Interviewer: What is the target?

Designer: The Mrr-like N-terminal domain-containing restriction system protein of an Acidobacteriota bacterium, or possibly one domain of it.

Interviewer: The target sequence is MRTRVPVSRDDWTLVSIASSRRGLSPAQLQKSLYLLGQAFPTELGPDFYKFRSINAGHFSQQIYTDAEALAKQGLVLIEVSEKDGWQHYSATTAGIIKARVLETRLSSLVLQRLRRVVDWARNRSIDQLGRGHLDSPGSLGWPPPDSRPVRQR

We start from this 63-residue minibinder: MSRPSVTIRVRGVDYEVTPLDGGLPSASHVDLDALEDLTFAEVMSLRNRAYKKLRRQAREAAR

Structure prediction before any mutation:
Amino acid sequence: MRTRVPVSRDDWTLVSIASSRRGLSPAQLQKSLYLLGQAFPTELGPDFYKFRSINAGHFSQQIYTDAEALAKQGLVLIEVSEKDGWQHYSATTAGIIKARVLETRLSSLVLQRLRRVVDWARNRSIDQLGRGHLDSPGSLGWPPPDSRPVRQR
Amino acid sequence: MSRPSVTIRVRGVDYEVTPLDGGLPSASHVDLDALEDLTFAEVMSLRNRAYKKLRRQAREAAR
């Protein structure tokens, strides 16, 4: 198909959460969606998240709202981990089923990048996410364009 | 219509966080310009602390 059927804004949140078998923290989700948008500034649809830039980083409050809406639909589980006291998102069985269908509507290039940024983010602590991967001037770090997906993850 | 809010103190400054929806709490409405002096970890901690307080309040209000 020459043009893909666009997915909705909250579909990106669901697919991102479902791409990690262990789920994602809010910080990991924020960074994953930010980096995806940076990689594809015009290909994720007009409804994709817009990020507010402050000194501490880039944030979209709509991501939190969408995660809660997905939880109300039974697609995401929002918990507070007893181990570390942090909020955590994971996909339910219904969420995984929907995410797999949504993935068939994404180009392979976008889906591959989404999986790479999620894998990169899920392996980082909150302090590492704050410093960025590359430490380049004027931006938060993100995987280089030629970075490979982690083969063992 | 009135929604309970919570206050989170970070380094002596109080931040008010109000849920955006009437359902599950979210740490959605914080003036991001007010967070300019905080680090990434502090912003995320503030939101996490607010979420936990709002969720506790919502459970108690639901009886």

Where is the site?

Designer: It spans target helices carrying A27, Y64, E68 and I126, and strands carrying R52, F59, V80 and W86. The binder presents two helices and a loop. Every structure and binding effect here is inferred by computation, not observed.

Interviewer: Each round mutates the incumbent, our best binder so far. R47, on the second helix, packs against and hydrogen-bonds to target Y64. Does R47M help or hurt?

Designer: It's predicted to help, and joins the incumbent. Methionine lies against both F59 and Y64. This aromatic patch probably suits a flexible nonpolar chain better than a charged one.

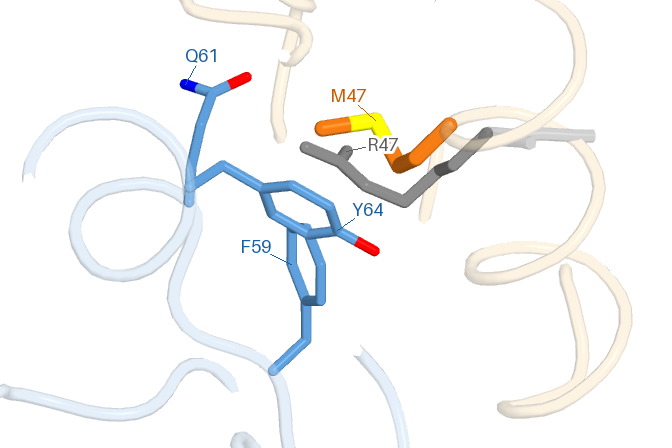
R47M near target F59, Q61 and Y64, with the old side chain gray, the new orange and target residues blue. Here and below, any dashes link polar atoms that lie close in one sampled model; some don't hold up in repeat predictions, and the text doesn't count them.

Interviewer: Loop residue V30 hydrogen-bonds through its backbone to target Q61. Does V30M raise, lower or preserve binding?

Designer: Preserves it, in the prediction, so valine stays. Methionine only grazes Q61, and its extra length apparently adds nothing.

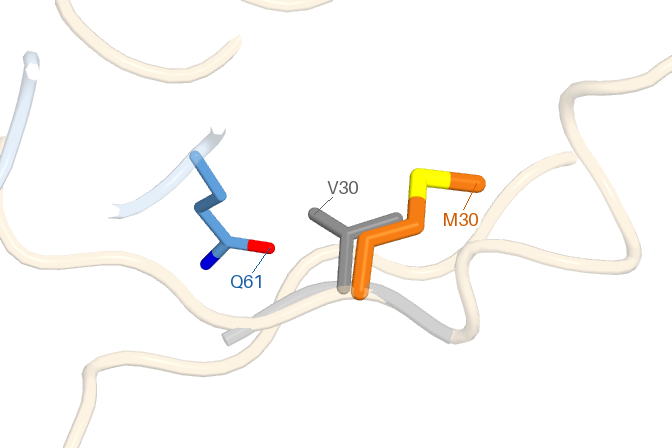
V30M beside target Q61.

Interviewer: F40, on the second helix, nestles among target A27, Q30, K31, I54, I126, L129 and G130. How would you describe the impact of F40L?

Designer: Negative, most likely. Leucine touches G57 and F59 instead, and backbone bonds from binder E36 and L38 to target N55 disappear. The pocket seems to need the larger ring.

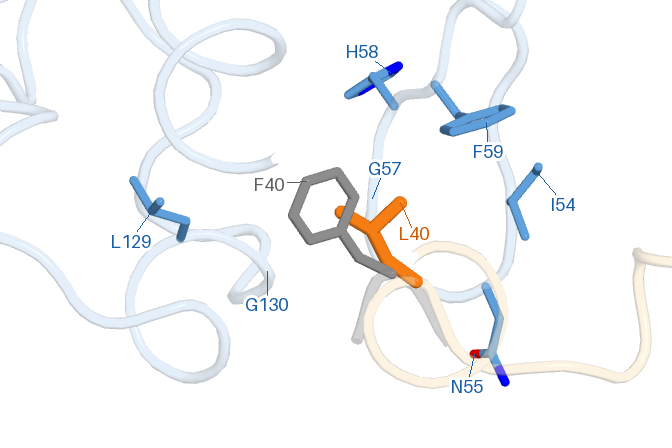
F40L with target I54, N55, G57, F59, L129 and G130.

Interviewer: N48, on that helix, hydrogen-bonds to the target backbone at G85 and Q87 and rests on W86. Is binding better after N48S?

Designer: No, it's predicted to be far worse. Serine keeps the G85 bond and W86 contact, and still bonds to Q87, but no longer to its backbone. Asparagine's amide probably bridges the backbone groups in a way a short hydroxyl cannot.

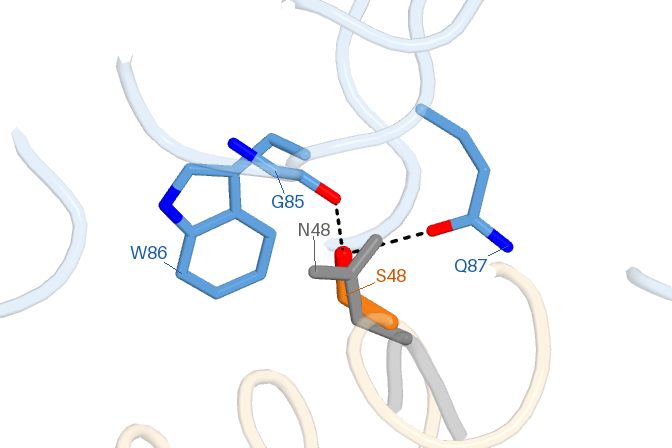
N48S against target G85, W86 and Q87.

Interviewer: One turn along, K52 touches target V80 and bonds to the G85 backbone. Does K52Y help or hurt?

Designer: It hurts badly in the model. Tyrosine keeps V80 but drops the G85 bond, and binder E36 loses its links to target R52 and N55. Those distant changes suggest the bulky ring shifts how the binder sits.

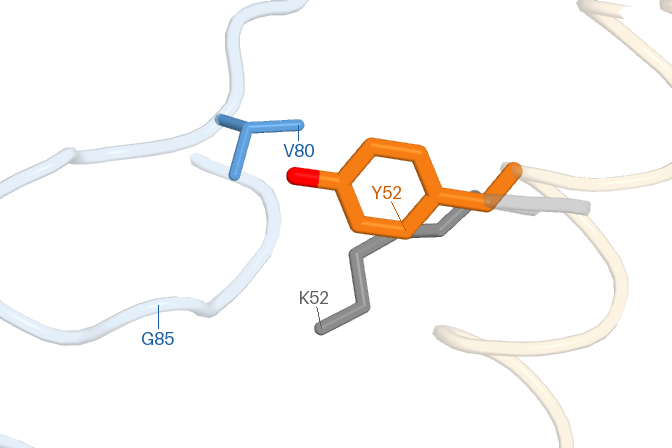
K52Y near target V80 and G85.

Interviewer: Back to N48, spanning the target's G85 and Q87 backbone. What does N48Q do to binding?

Designer: Lowers it sharply, by prediction. Glutamine bonds to G85 and packs against G85 and W86, but misses Q87. With serine also faring poorly, I infer that the amide must sit at just asparagine's reach.

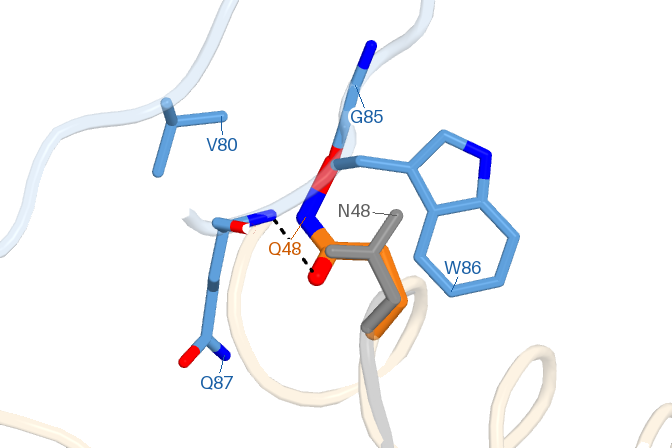
N48Q with target V80, G85, W86 and Q87.

Interviewer: D33, on the first helix, forms a salt bridge with target R52. What's the impact of D33N?

Designer: Negligible, most likely, so aspartate stays. Asparagine hydrogen-bonds to R52, and a neutral partner seems sufficient, perhaps because binder E36 also pairs with that arginine.

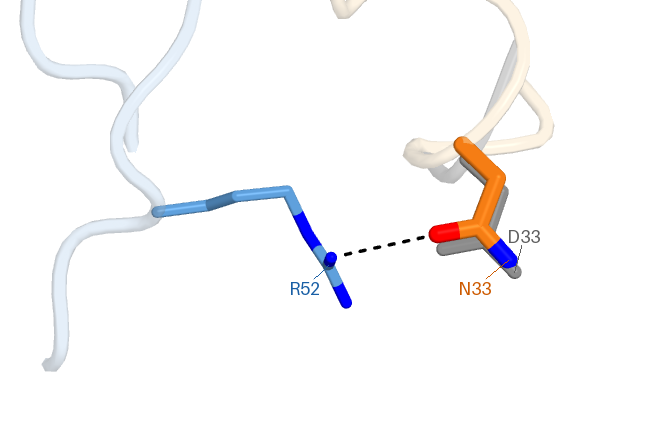
D33N facing target R52.

Interviewer: L38, between the helices, shares a backbone hydrogen bond with target N55. Is binding better after L38R, or not?

Designer: Not. The prediction is far worse, with no reliable bound arrangement, so I can't describe new contacts. Leucine may help shape this connecting loop, but that is conjecture.

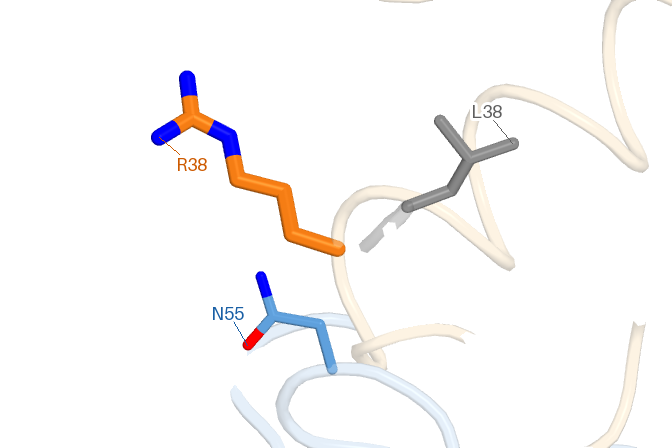
L38R laid onto the earlier design's pose, near target N55.

Interviewer: Loop residue L24 only brushes target E68. Does L24G help or hurt?

Designer: It's expected to help, and the incumbent now carries it alongside R47M. Glycine hardly contacts E68 either, but binder S26 now packs against E68 and hydrogen-bonds to it through both backbone and side chain. Glycine's flexibility plausibly lets the loop settle, outweighing lost contacts with target T65, K72 and N55.

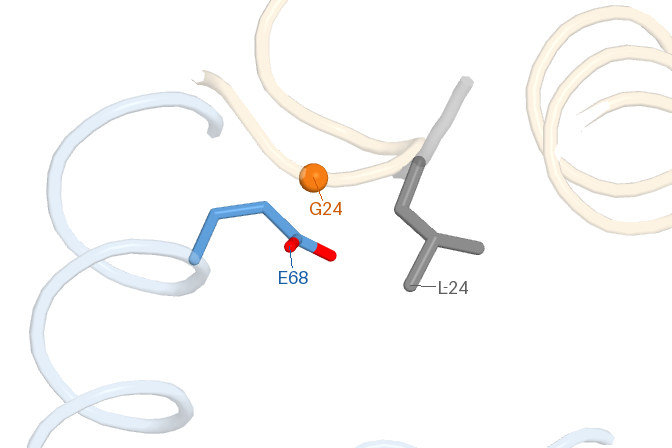
L24G near target E68.

Interviewer: M44, on the second helix, sits among target A27, Q30, F59, W86 and I126. Does M44Q raise, lower or preserve binding?

Designer: Lowers predicted binding. Glutamine gains a hydrogen bond to Y64 but gives up Q30 and F59. A polar amide is probably a poor trade in this largely hydrophobic pocket.

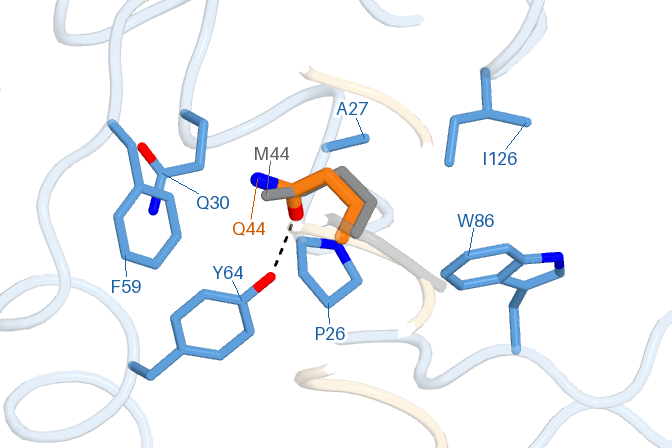
M44Q among target A27, Q30, F59, Y64, W86 and I126.

Interviewer: In this incumbent, L38 scarcely touches target N55. How would you describe the impact of L38M?

Designer: Negative, most likely. Methionine is equally remote, and binder S26 loses its contact with target Y64. Local contacts don't explain the result, though a structural role for leucine would fit both substitutions.

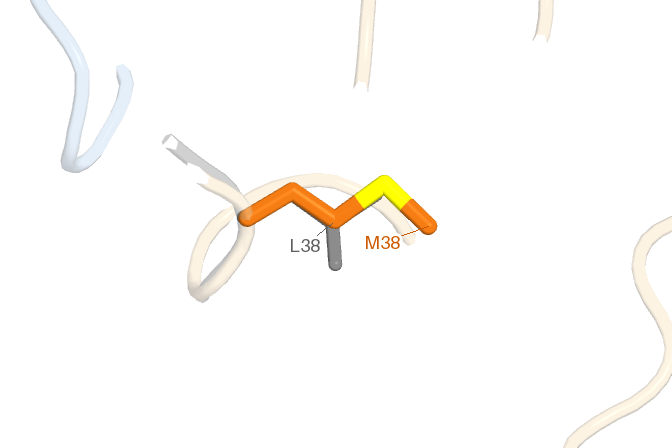
L38M, with no target residue close enough to draw.

Interviewer: R9, on the binder's first strand, has no lasting target contact. Is binding better after R9T?

Designer: Not better; essentially unchanged in the model, so arginine stays. Threonine makes no stable contact either, as expected away from the interface.

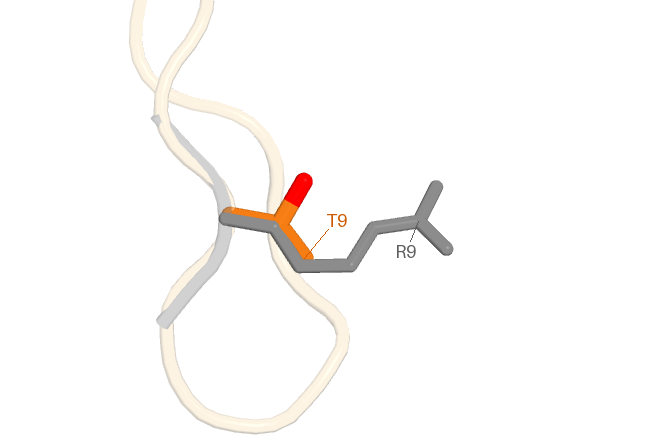
R9T, with no target residue near enough to show.

Interviewer: Now G24, which just skims target E68. Does G24H help or hurt?

Designer: Hurts, the prediction says. Histidine packs against E68 and K72, but binder S26 loses its Y64 packing, its backbone bond to E68 and its bond to Q87. As with leucine, a side chain here seems to keep S26 from seating.

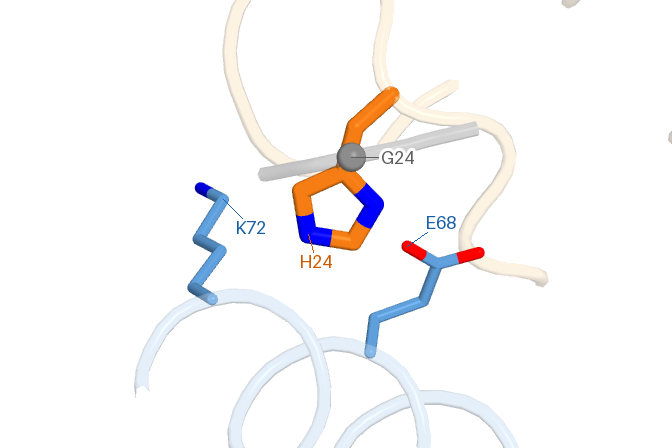
G24H beside target E68 and K72.

Interviewer: K52 still touches target V80 and bonds to G85. What does K52L do to binding?

Designer: Preserves it, as computed, and lysine stays. Leucine keeps V80 without the G85 bond. That bond therefore looks dispensable, which points to bulk or shape as tyrosine's problem.

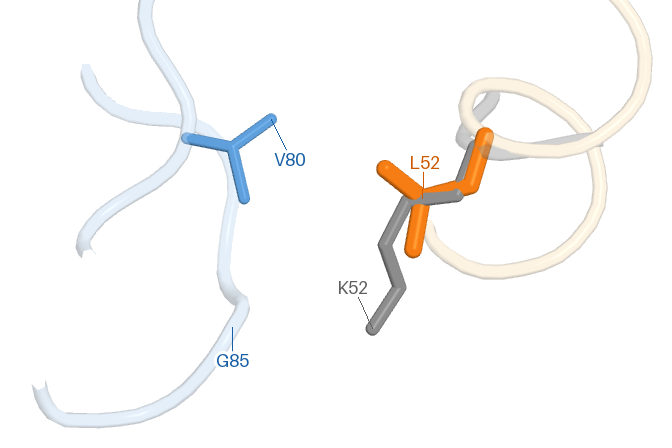
K52L near target V80 and G85.

Interviewer: Loop residue L20 makes only glancing contact with target T65. What's the impact of L20H?

Designer: Negative, most likely. Histidine hydrogen-bonds to T65, yet binder S26 comes off target Y64. The new bond may be bought by disturbing the loop.

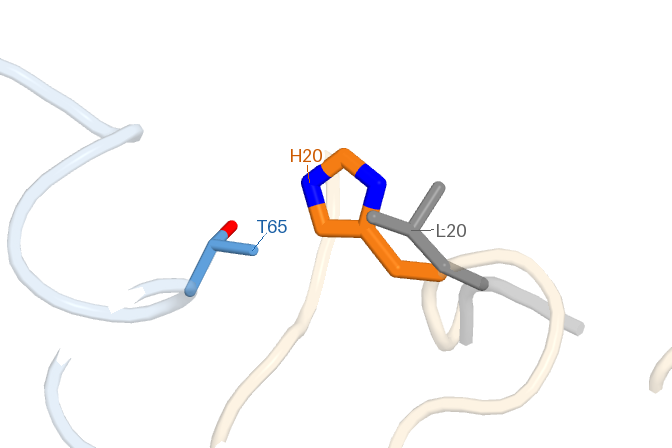
L20H beside target T65.

Interviewer: Back to M44, enclosed by target A27, Q30, F59, W86 and I126. Is binding better after M44W, or not?

Designer: Not. It's predicted to be much worse. Tryptophan keeps those neighbours and adds P26 and Y64, but binder S26 loses its packing on Y64 and E68 and its backbone bond to E68. The ring probably overfills the pocket and displaces the loop.

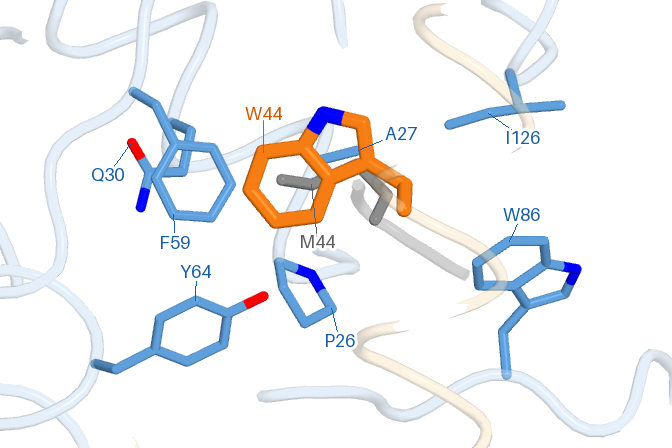
M44W among target P26, A27, Q30, F59, Y64, W86 and I126.

Interviewer: Y51, on the second helix, lies across target I78, V80 and Q87. Does Y51E help or hurt?

Designer: It hurts greatly, by prediction. Glutamate retains only Q87, and binder R55 leaves V80 too. A carboxylate presumably can't cover those nonpolar side chains as a ring does.

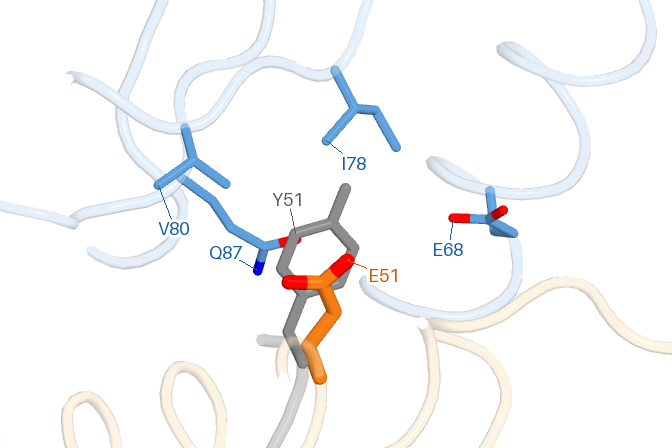
Y51E with target E68, I78, V80 and Q87.

Interviewer: Which design comes out best?

Designer: The one carrying R47M and L24G. It is predicted to bind far better than the start, with a confidently modelled interface.

Its sequence is MSRPSVTIRVRGVDYEVTPLDGGGPSASHVDLDALEDLTFAEVMSLMNRAYKKLRRQAREAAR

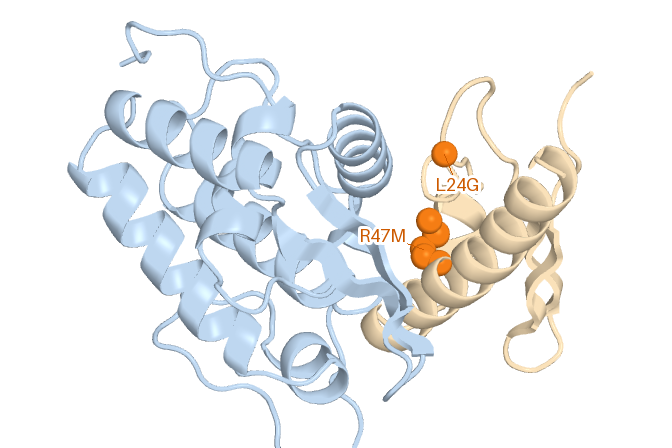
The final complex, with the target pale blue, the binder pale orange and the side chains that differ from the start as orange spheres.

Interviewer: So what does this target want from a binder?

Designer: The predictions favor a second helix with well-fitted nonpolar side chains: aromatic F40 by target A27 and L129, flexible M44 between F59 and W86, M47 against F59 and Y64, and Y51 over I78 and V80. Among them, N48 supplies an amide of the length needed to reach the G85 and Q87 backbone.

They also favor glycine at binder position 24, apparently freeing S26 to engage target E68, and keeping leucine at 20 and 38. There is more latitude at 9 and 30, while 33 accepts a neutral amide and 52 accepts leucine.

They disfavor shrinking F40, resizing N48, putting a polar group at 44 or an acid at 51, and placing large rings at 44 or 52. An added contact is no guarantee of a predicted gain, especially when S26 loses its hold on the target.